The binder covers a patch of BrxC, a monothiol bacilliredoxin from Bacillus subtilis, where two helical stretches meet a strand and its neighbouring loops. Several glutamates lie on this surface, alongside aromatic side chains and accessible backbone.

The target sequence is: MAKQLIQSEEEFKRIAEQEGVFVFLKHSTTCPISQAAFHEFDAFANQHEDVPAYYLQVQEARPLSNFIAETYGVKHESPQIFIIQNGEVKWHTSHSQITEAAIEQHLS

The binder is a nanobody, which starts as: QLQLVESGGGLVQAGGSMRLSCAASGTIIGYTMGWHRQAPGKQRELVAKISAFVPNYDDSVKGRFTISRDNTKNTVYLQMNSLKVEDTAVYYCAARRSTRTEFAYWGQGTQVTVSS

Every complex described here is a computer model, and every outcome is a prediction rather than a measurement. Numbering runs sequentially along each chain and follows no antibody scheme.

At the start, the binder's I29 in CDR1 rests against target E70. In CDR2, K49 forms a salt bridge with target E88, S51 hydrogen-bonds to the backbone of target G87, F53 lies across both helices, and V54 sits by target E17, N86 and G87. In CDR3, R96 also pairs with target E88, and S98 leans on target Y72. Mutations are always in the binder, and each trial is built on and compared with the best design so far, the incumbent.

Trial 1 combines I29Y and S98N, changing the residues against target E70 and Y72. Our calculations indicate that the pair disfavors complex formation. Both new side chains keep those neighbours, and N98 adds a hydrogen bond to the backbone of target T71. Elsewhere, binder G30 gains a backbone bond to target E70, but S51 trades its bond to target G87 for one to E88, and F53 loses target F67. That rearrangement may outweigh the gains, though neither mutation can be singled out.

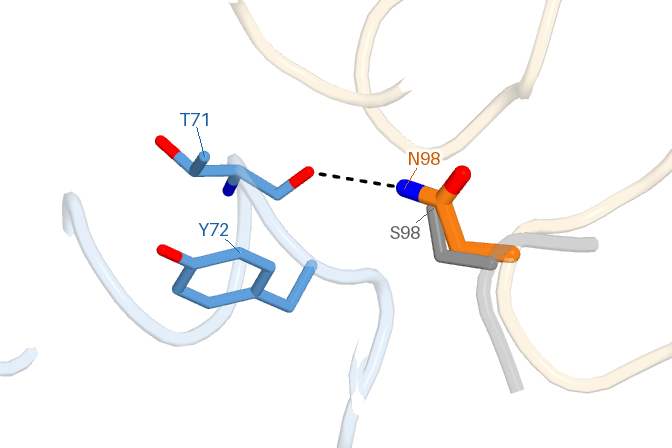
S98N near target T71 and Y72, with the old side chain gray, the new one orange and target residues blue. These views use one predicted model apiece and draw its polar contacts as dashes; the text follows the consensus of the predictions, so the two can differ.

Trial 2 makes V54Y, replacing the valine against target E17, N86 and G87. Computationally, this binder compares unfavorably with the incumbent. The model cannot place it reliably, perhaps because a rigid aromatic ring is too bulky beside these target loops.

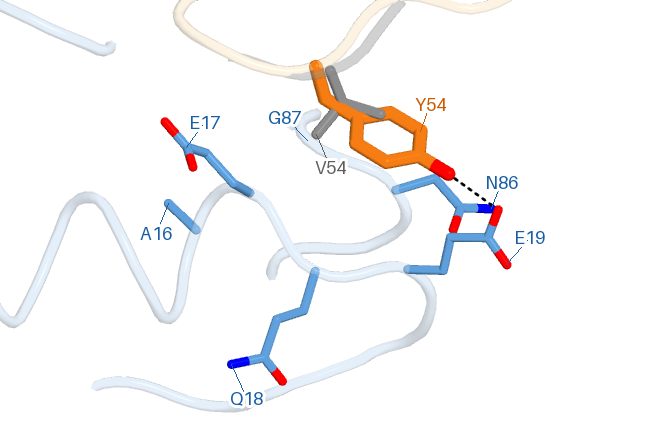
V54Y with target A16 to E19, N86 and G87.

Trial 3 pairs I29S, at the contact with target E70, with K49H, at a salt bridge to target E88. Once these are made, the predicted interaction is strengthened, and this design becomes the incumbent. S29 only grazes target E70 and T71, H49 hardly reaches target E88, and binder T99 now meets target V89. A smaller residue at 29 may let the loops settle better, but this trial cannot separate the mutations.

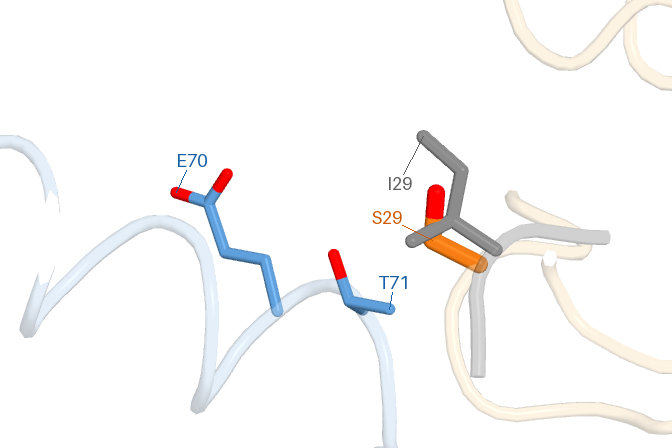
I29S beside target E70 and T71.

Trial 4, S98A, removes the hydroxyl from the serine against target Y72. Our calculations indicate no real effect on complex formation, so the incumbent stays. Alanine keeps that contact, while binder V54 loses target N86. The hydroxyl seems to contribute little.

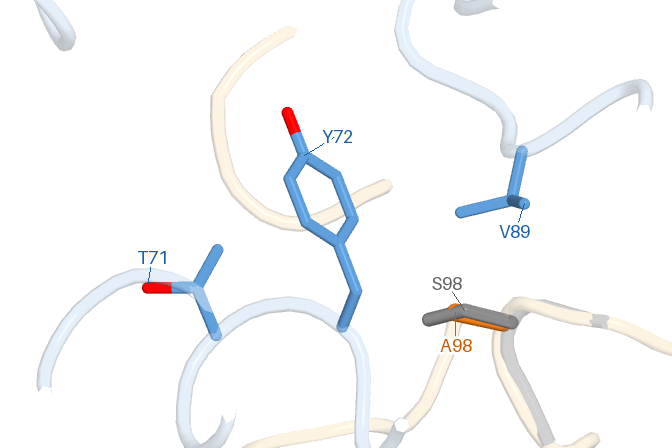
S98A with target T71, Y72 and V89.

Trial 5, V54R, puts a long, positive side chain where valine touches target E17, N86 and G87. Computationally, it binds less favorably than the incumbent. Arginine keeps those neighbours, hydrogen-bonds to the backbone of target E17 and forms a salt bridge with target E19, while binder F53 loses its contact with E17. An exposed salt bridge may not repay the cost of ordering and desolvating arginine, especially if F53 is disturbed.

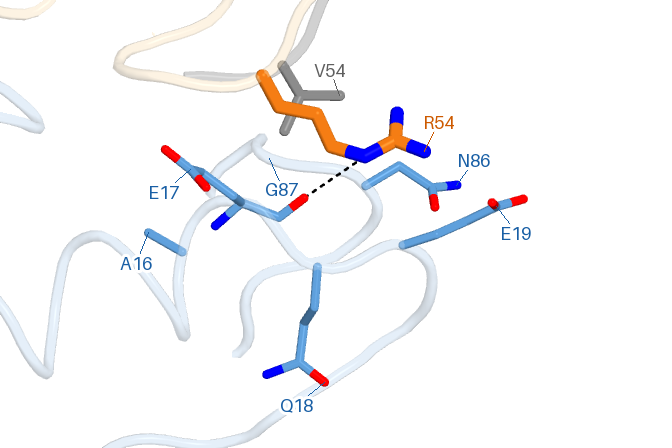
V54R among target E17, E19, N86 and G87.

Trial 6 replaces the same valine, beside target E17, N86 and G87, with a small amide. Once V54N is made, the predicted interaction is slightly strengthened, and the mutation joins I29S and K49H in the incumbent. N54 hydrogen-bonds to the backbone of target A16 and E17. Binder S98 gains a backbone bond with target V89, while S51 loses its bond to target G87. Such an exchange of contacts may explain why the gain is small.

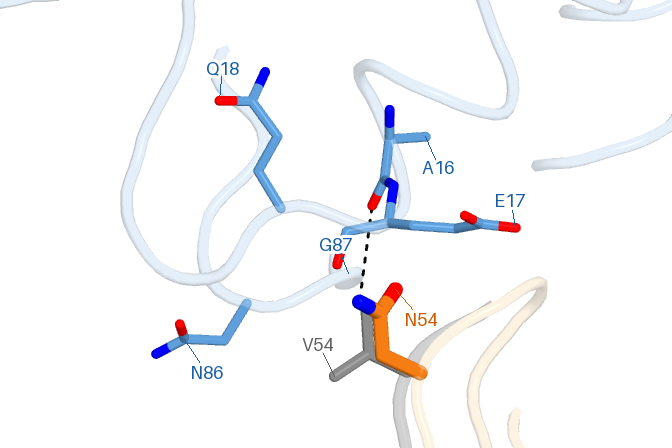
V54N with target A16, E17, Q18, N86 and G87.

Trial 7, G30M, changes a CDR1 glycine whose backbone hydrogen-bonds to that of target T71. Our calculations indicate that it strongly disfavors complex formation. No dependable binding arrangement emerges. Glycine permits close approach and backbone angles that other residues resist, and the loop may need either property here.

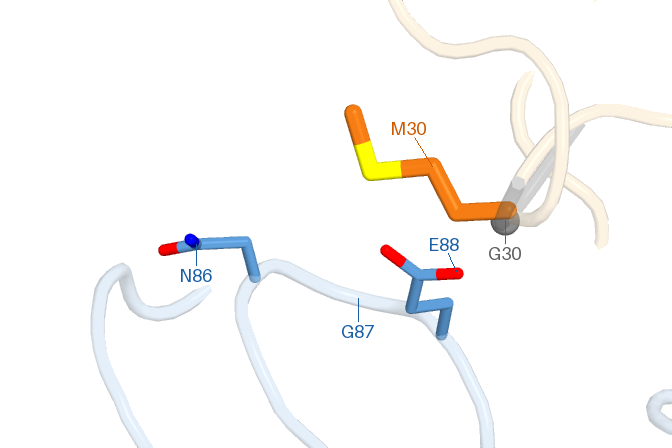
G30M with target N86, G87 and E88, the earlier binder superimposed on the new model.

Trial 8 combines T32Y and F53Y. The threonine hydrogen-bonds to target E88, and the phenylalanine nestles among target K13, A16, E17, F67 and T71. Computationally, the double mutant binds far less favorably than the incumbent, and its placement is uncertain. A ring at 32 could crowd target E88, or a hydroxyl at 53 could be buried without a partner; either or both may be responsible.

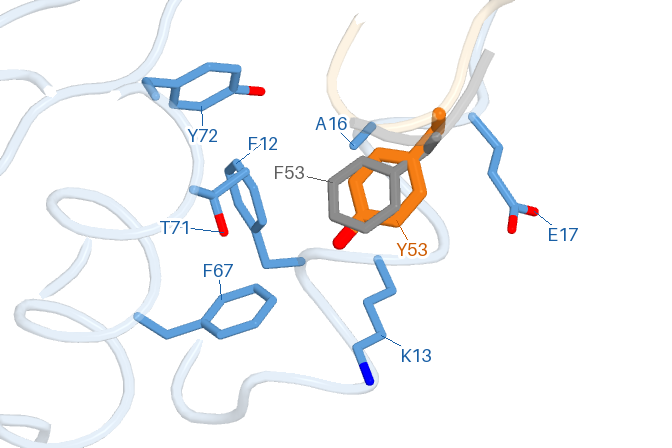
F53Y among target F12, K13, A16, E17, F67, T71 and Y72.

Trial 9 makes S29R and T99L, where serine brushes target E70 and T71 and threonine rests on target V89. With both in place, the predicted interaction is severely undermined. The model finds no convincing fit, so placing a positive charge near target E70 is not enough here. Added bulk at either site is a plausible cause.

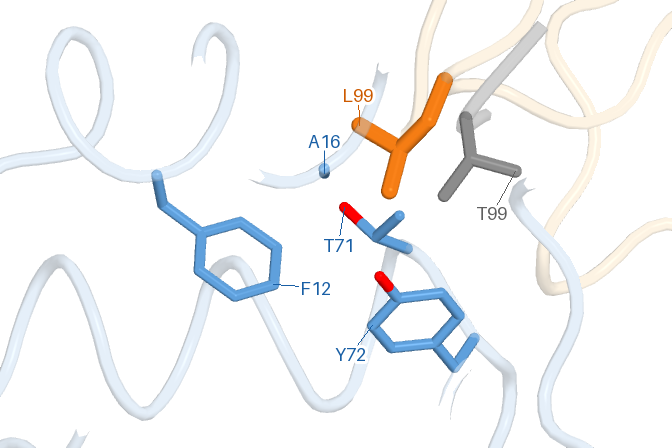
T99L with target F12, A16, T71 and Y72, the earlier binder superimposed on the new model.

Trial 10 combines H49K, at the edge of target E88, with S98A, which changes the residue touching target Y72 and bonding to V89. Our calculations indicate that the pair is about neutral, and it is not kept. K49 only skims target E88, while A98 retains both of serine's contacts. This makes chemical sense, since a bond between backbones needs no side-chain hydroxyl.

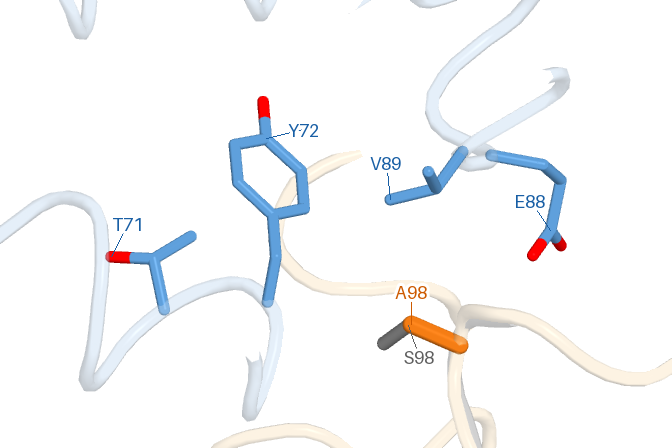
S98A beside target T71, Y72, E88 and V89.

Trial 11 pairs S98A, again at target Y72 and V89, with S29I, at the light contact with target E70 and T71. Computationally, this binder compares very unfavorably with the incumbent and has no reliable position on the target. Since alanine is tolerated at 98 in earlier trials, suspicion falls on the isoleucine.

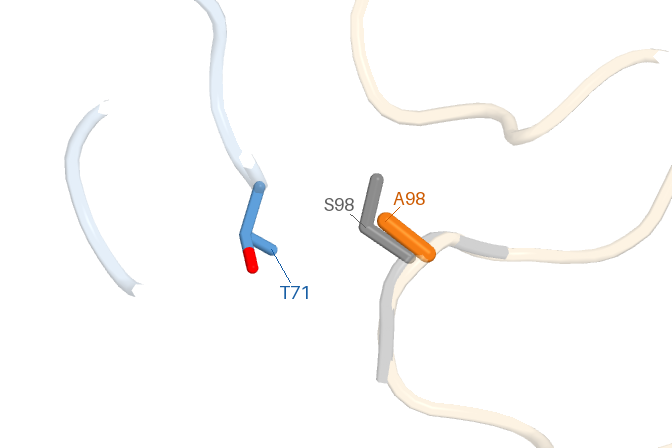
S98A with target T71, the earlier binder superimposed on the new model.

Trial 12 tries G30N at the glycine bonded to the backbone of target T71. Once it is made, the modelled interaction is greatly weakened, and the contacts cannot be trusted. Asparagine can often adopt glycine-like backbone angles, so its faring as poorly as methionine suggests there may be no room for a side chain.

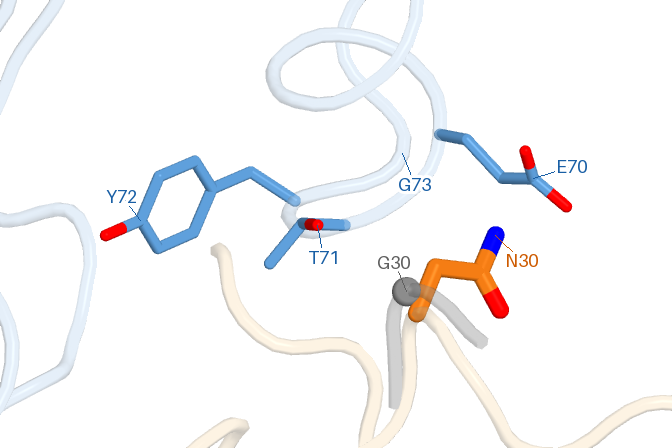
G30N beside target E70 to G73.

Trial 13 introduces S29H and G30Y together, where CDR1 grazes target E70 and bonds to target T71. Our calculations indicate that they heavily disfavor complex formation, leaving the binder without a well-defined placement. Losing glycine could suffice, given the other substitutions at 30, so histidine's share is unknown.

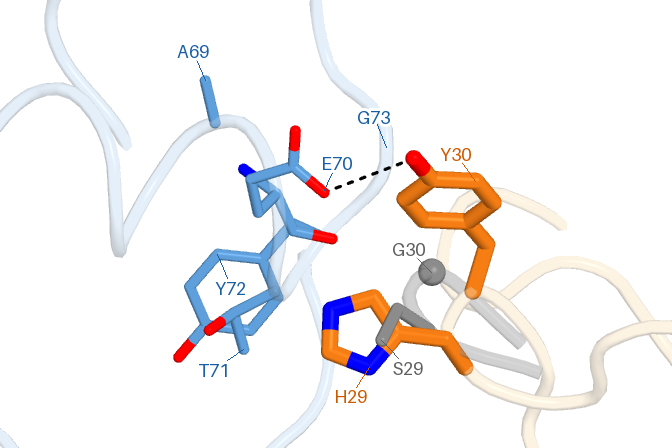
G30Y and S29H with target A69 to G73.

Trial 14 makes S29I alone, replacing the serine that skims target E70 and T71. Computationally, this binder fares far worse than the incumbent, with no trustworthy docking arrangement. Isoleucine is thus enough to account for trial 11, even though it is the starting residue. Its branched bulk may hinder the close approach of neighbouring G30.

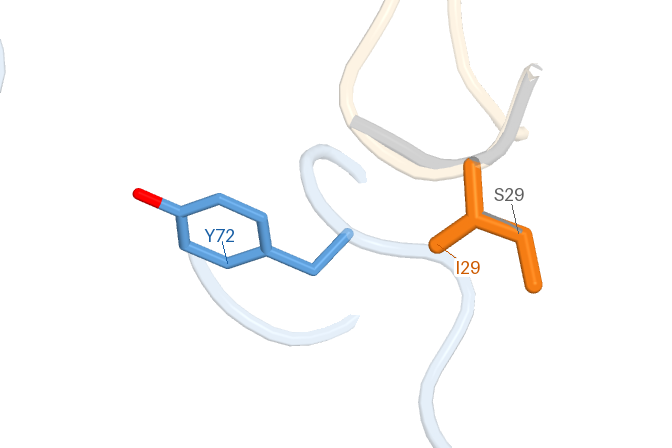
S29I with target Y72, the earlier binder superimposed on the new model.

Trial 15 places a ring where serine touches target Y72 and bonds to the backbone of target V89. Once S98H is made, the predicted interaction is badly undermined, and the binder's position becomes uncertain. With alanine tolerated and asparagine part of a losing pair, the likely explanation is limited space.

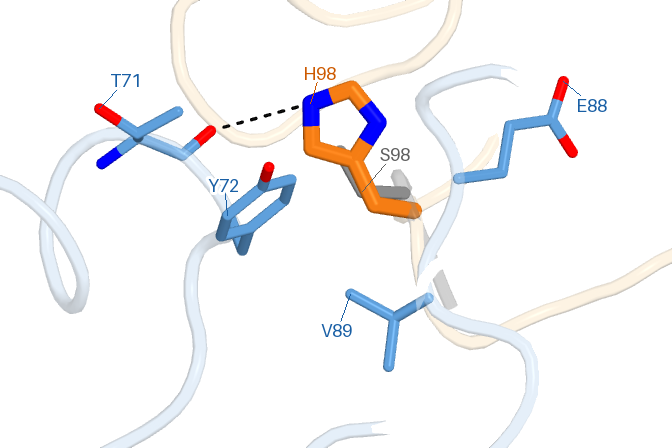
S98H near target T71, Y72, E88 and V89.

Trial 16 restores two starting residues through H49K and N54V. The histidine hardly meets target E88, and the asparagine bonds to the backbone of target A16 and E17. Our calculations indicate little change in complex formation, so the incumbent stands. The salt bridge to target E88 and valine's original contacts return, while binder S98 and T99 lose their hold on target V89. This variant differs from the start only by I29S, which points to serine as the main source of the gain in trial 3.

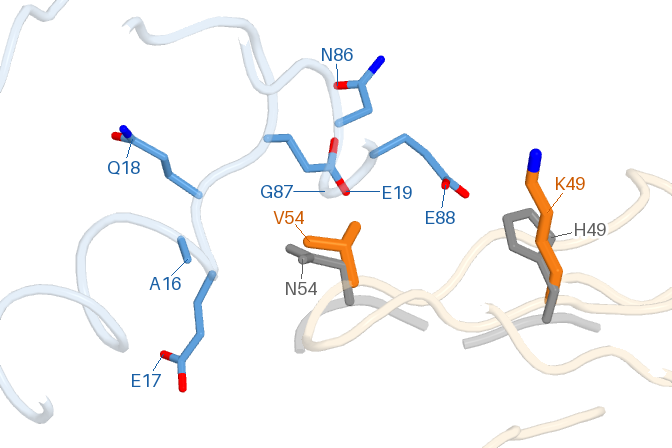
N54V and H49K with target A16 to E19 and N86 to E88.

Trial 17 combines S29I, beside target E70 and T71, with N54V, at the bonds to target A16 and E17. Computationally, it binds much less favorably than the incumbent. Valine regains its earlier neighbours and I29 only brushes the helix, but the backbone bonds from G30 to target T71 and from S98 to target V89 disappear. New bonds from binder S51 and R97 to target G87 and G73, respectively, apparently do not compensate.

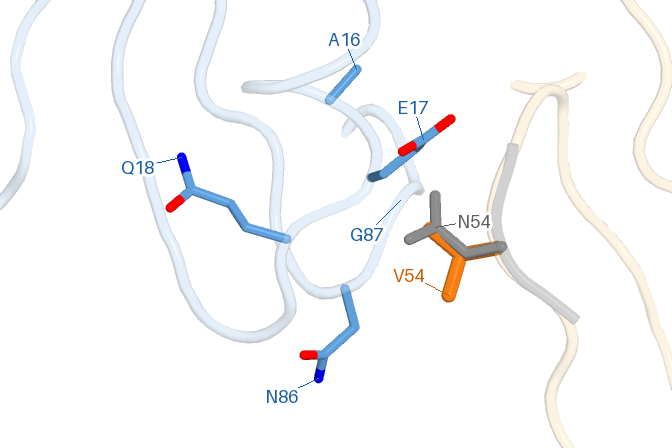
N54V near target A16, E17, Q18, N86 and G87.

Trial 18 exchanges the asparagine bonded to target A16 and E17 for a branched hydrocarbon. Once N54I is made, the predicted interaction is strengthened, giving a new incumbent. I54 lies against target E17, N86 and G87, as valine does, and also reaches target E19. It probably fills this site more fully than valine or asparagine, without tyrosine's bulk or arginine's flexibility and charge. Even glutamates offer nonpolar carbons to lean on.

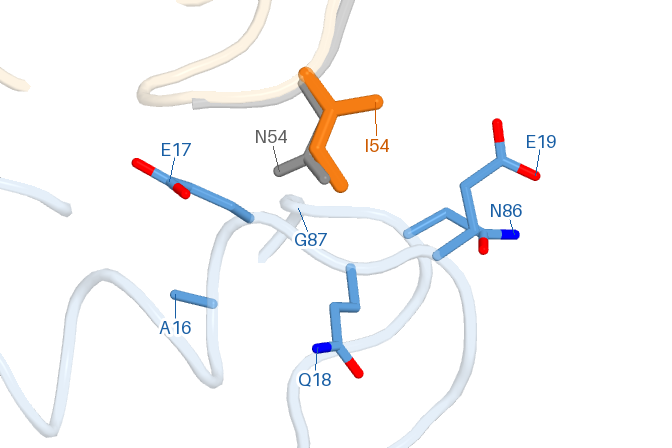
N54I among target A16 to E19, N86 and G87.

Trial 19 makes S29I with I54 now present, again replacing the serine that grazes target E70 and T71. Our calculations indicate that it strongly disfavors complex formation. Isoleucine touches the helix no more than serine does. Binder H49 and S51 gain contacts with target E88, while I54 loses target E17. These modest shifts do not explain so large a drop.

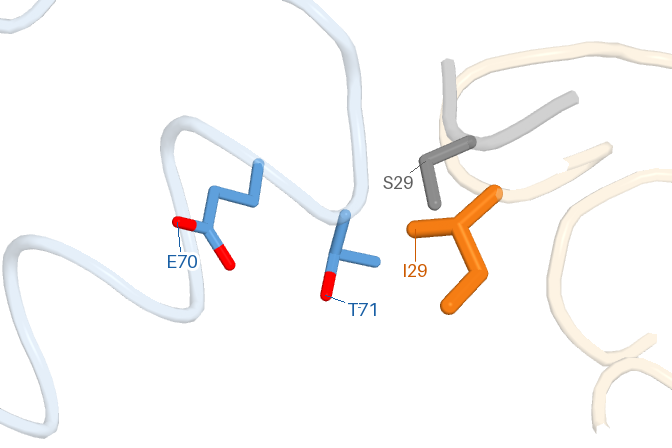
S29I beside target E70 and T71.

The best design overall comes from trial 18 and carries I29S, K49H and V54I relative to the start. It is predicted to bind far better than the starting nanobody, with moderate confidence in the modelled interface.

Its sequence is: QLQLVESGGGLVQAGGSMRLSCAASGTISGYTMGWHRQAPGKQRELVAHISAFIPNYDDSVKGRFTISRDNTKNTVYLQMNSLKVEDTAVYYCAARRSTRTEFAYWGQGTQVTVSS

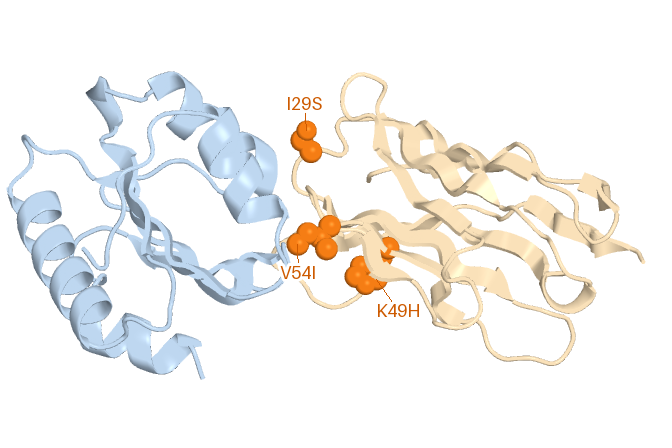
The whole final complex, with the target pale blue, the binder pale orange and side chains that differ from the start as orange spheres.

Against this target, the predictions favor a binder whose loops can lie close to the surface. In CDR1 that means a small serine at 29 and glycine at 30, whose backbone bonds to target T71. In CDR3 it means serine or alanine at 98, against target Y72 and bonded to the backbone of target V89, which binder T99 also touches.

In CDR2, F53 spans the two target helices, and position 54 does best with a medium-sized hydrophobic residue, isoleucine, among target E17, E19, N86 and G87. Target E88 is held by a hydrogen bond from binder T32 and a salt bridge from R96, while position 49 appears to accept either histidine or lysine. The case for keeping T32, F53, R96 and T99 rests mainly on their modelled contacts, since none is changed alone.

The predictions argue against replacing G30, enlarging 29 or 98, putting tyrosine or arginine at 54, or introducing tyrosines at 32 and 53 together. Although the patch is acidic, they favor a snug fit over added positive charge or extra hydrogen bonds.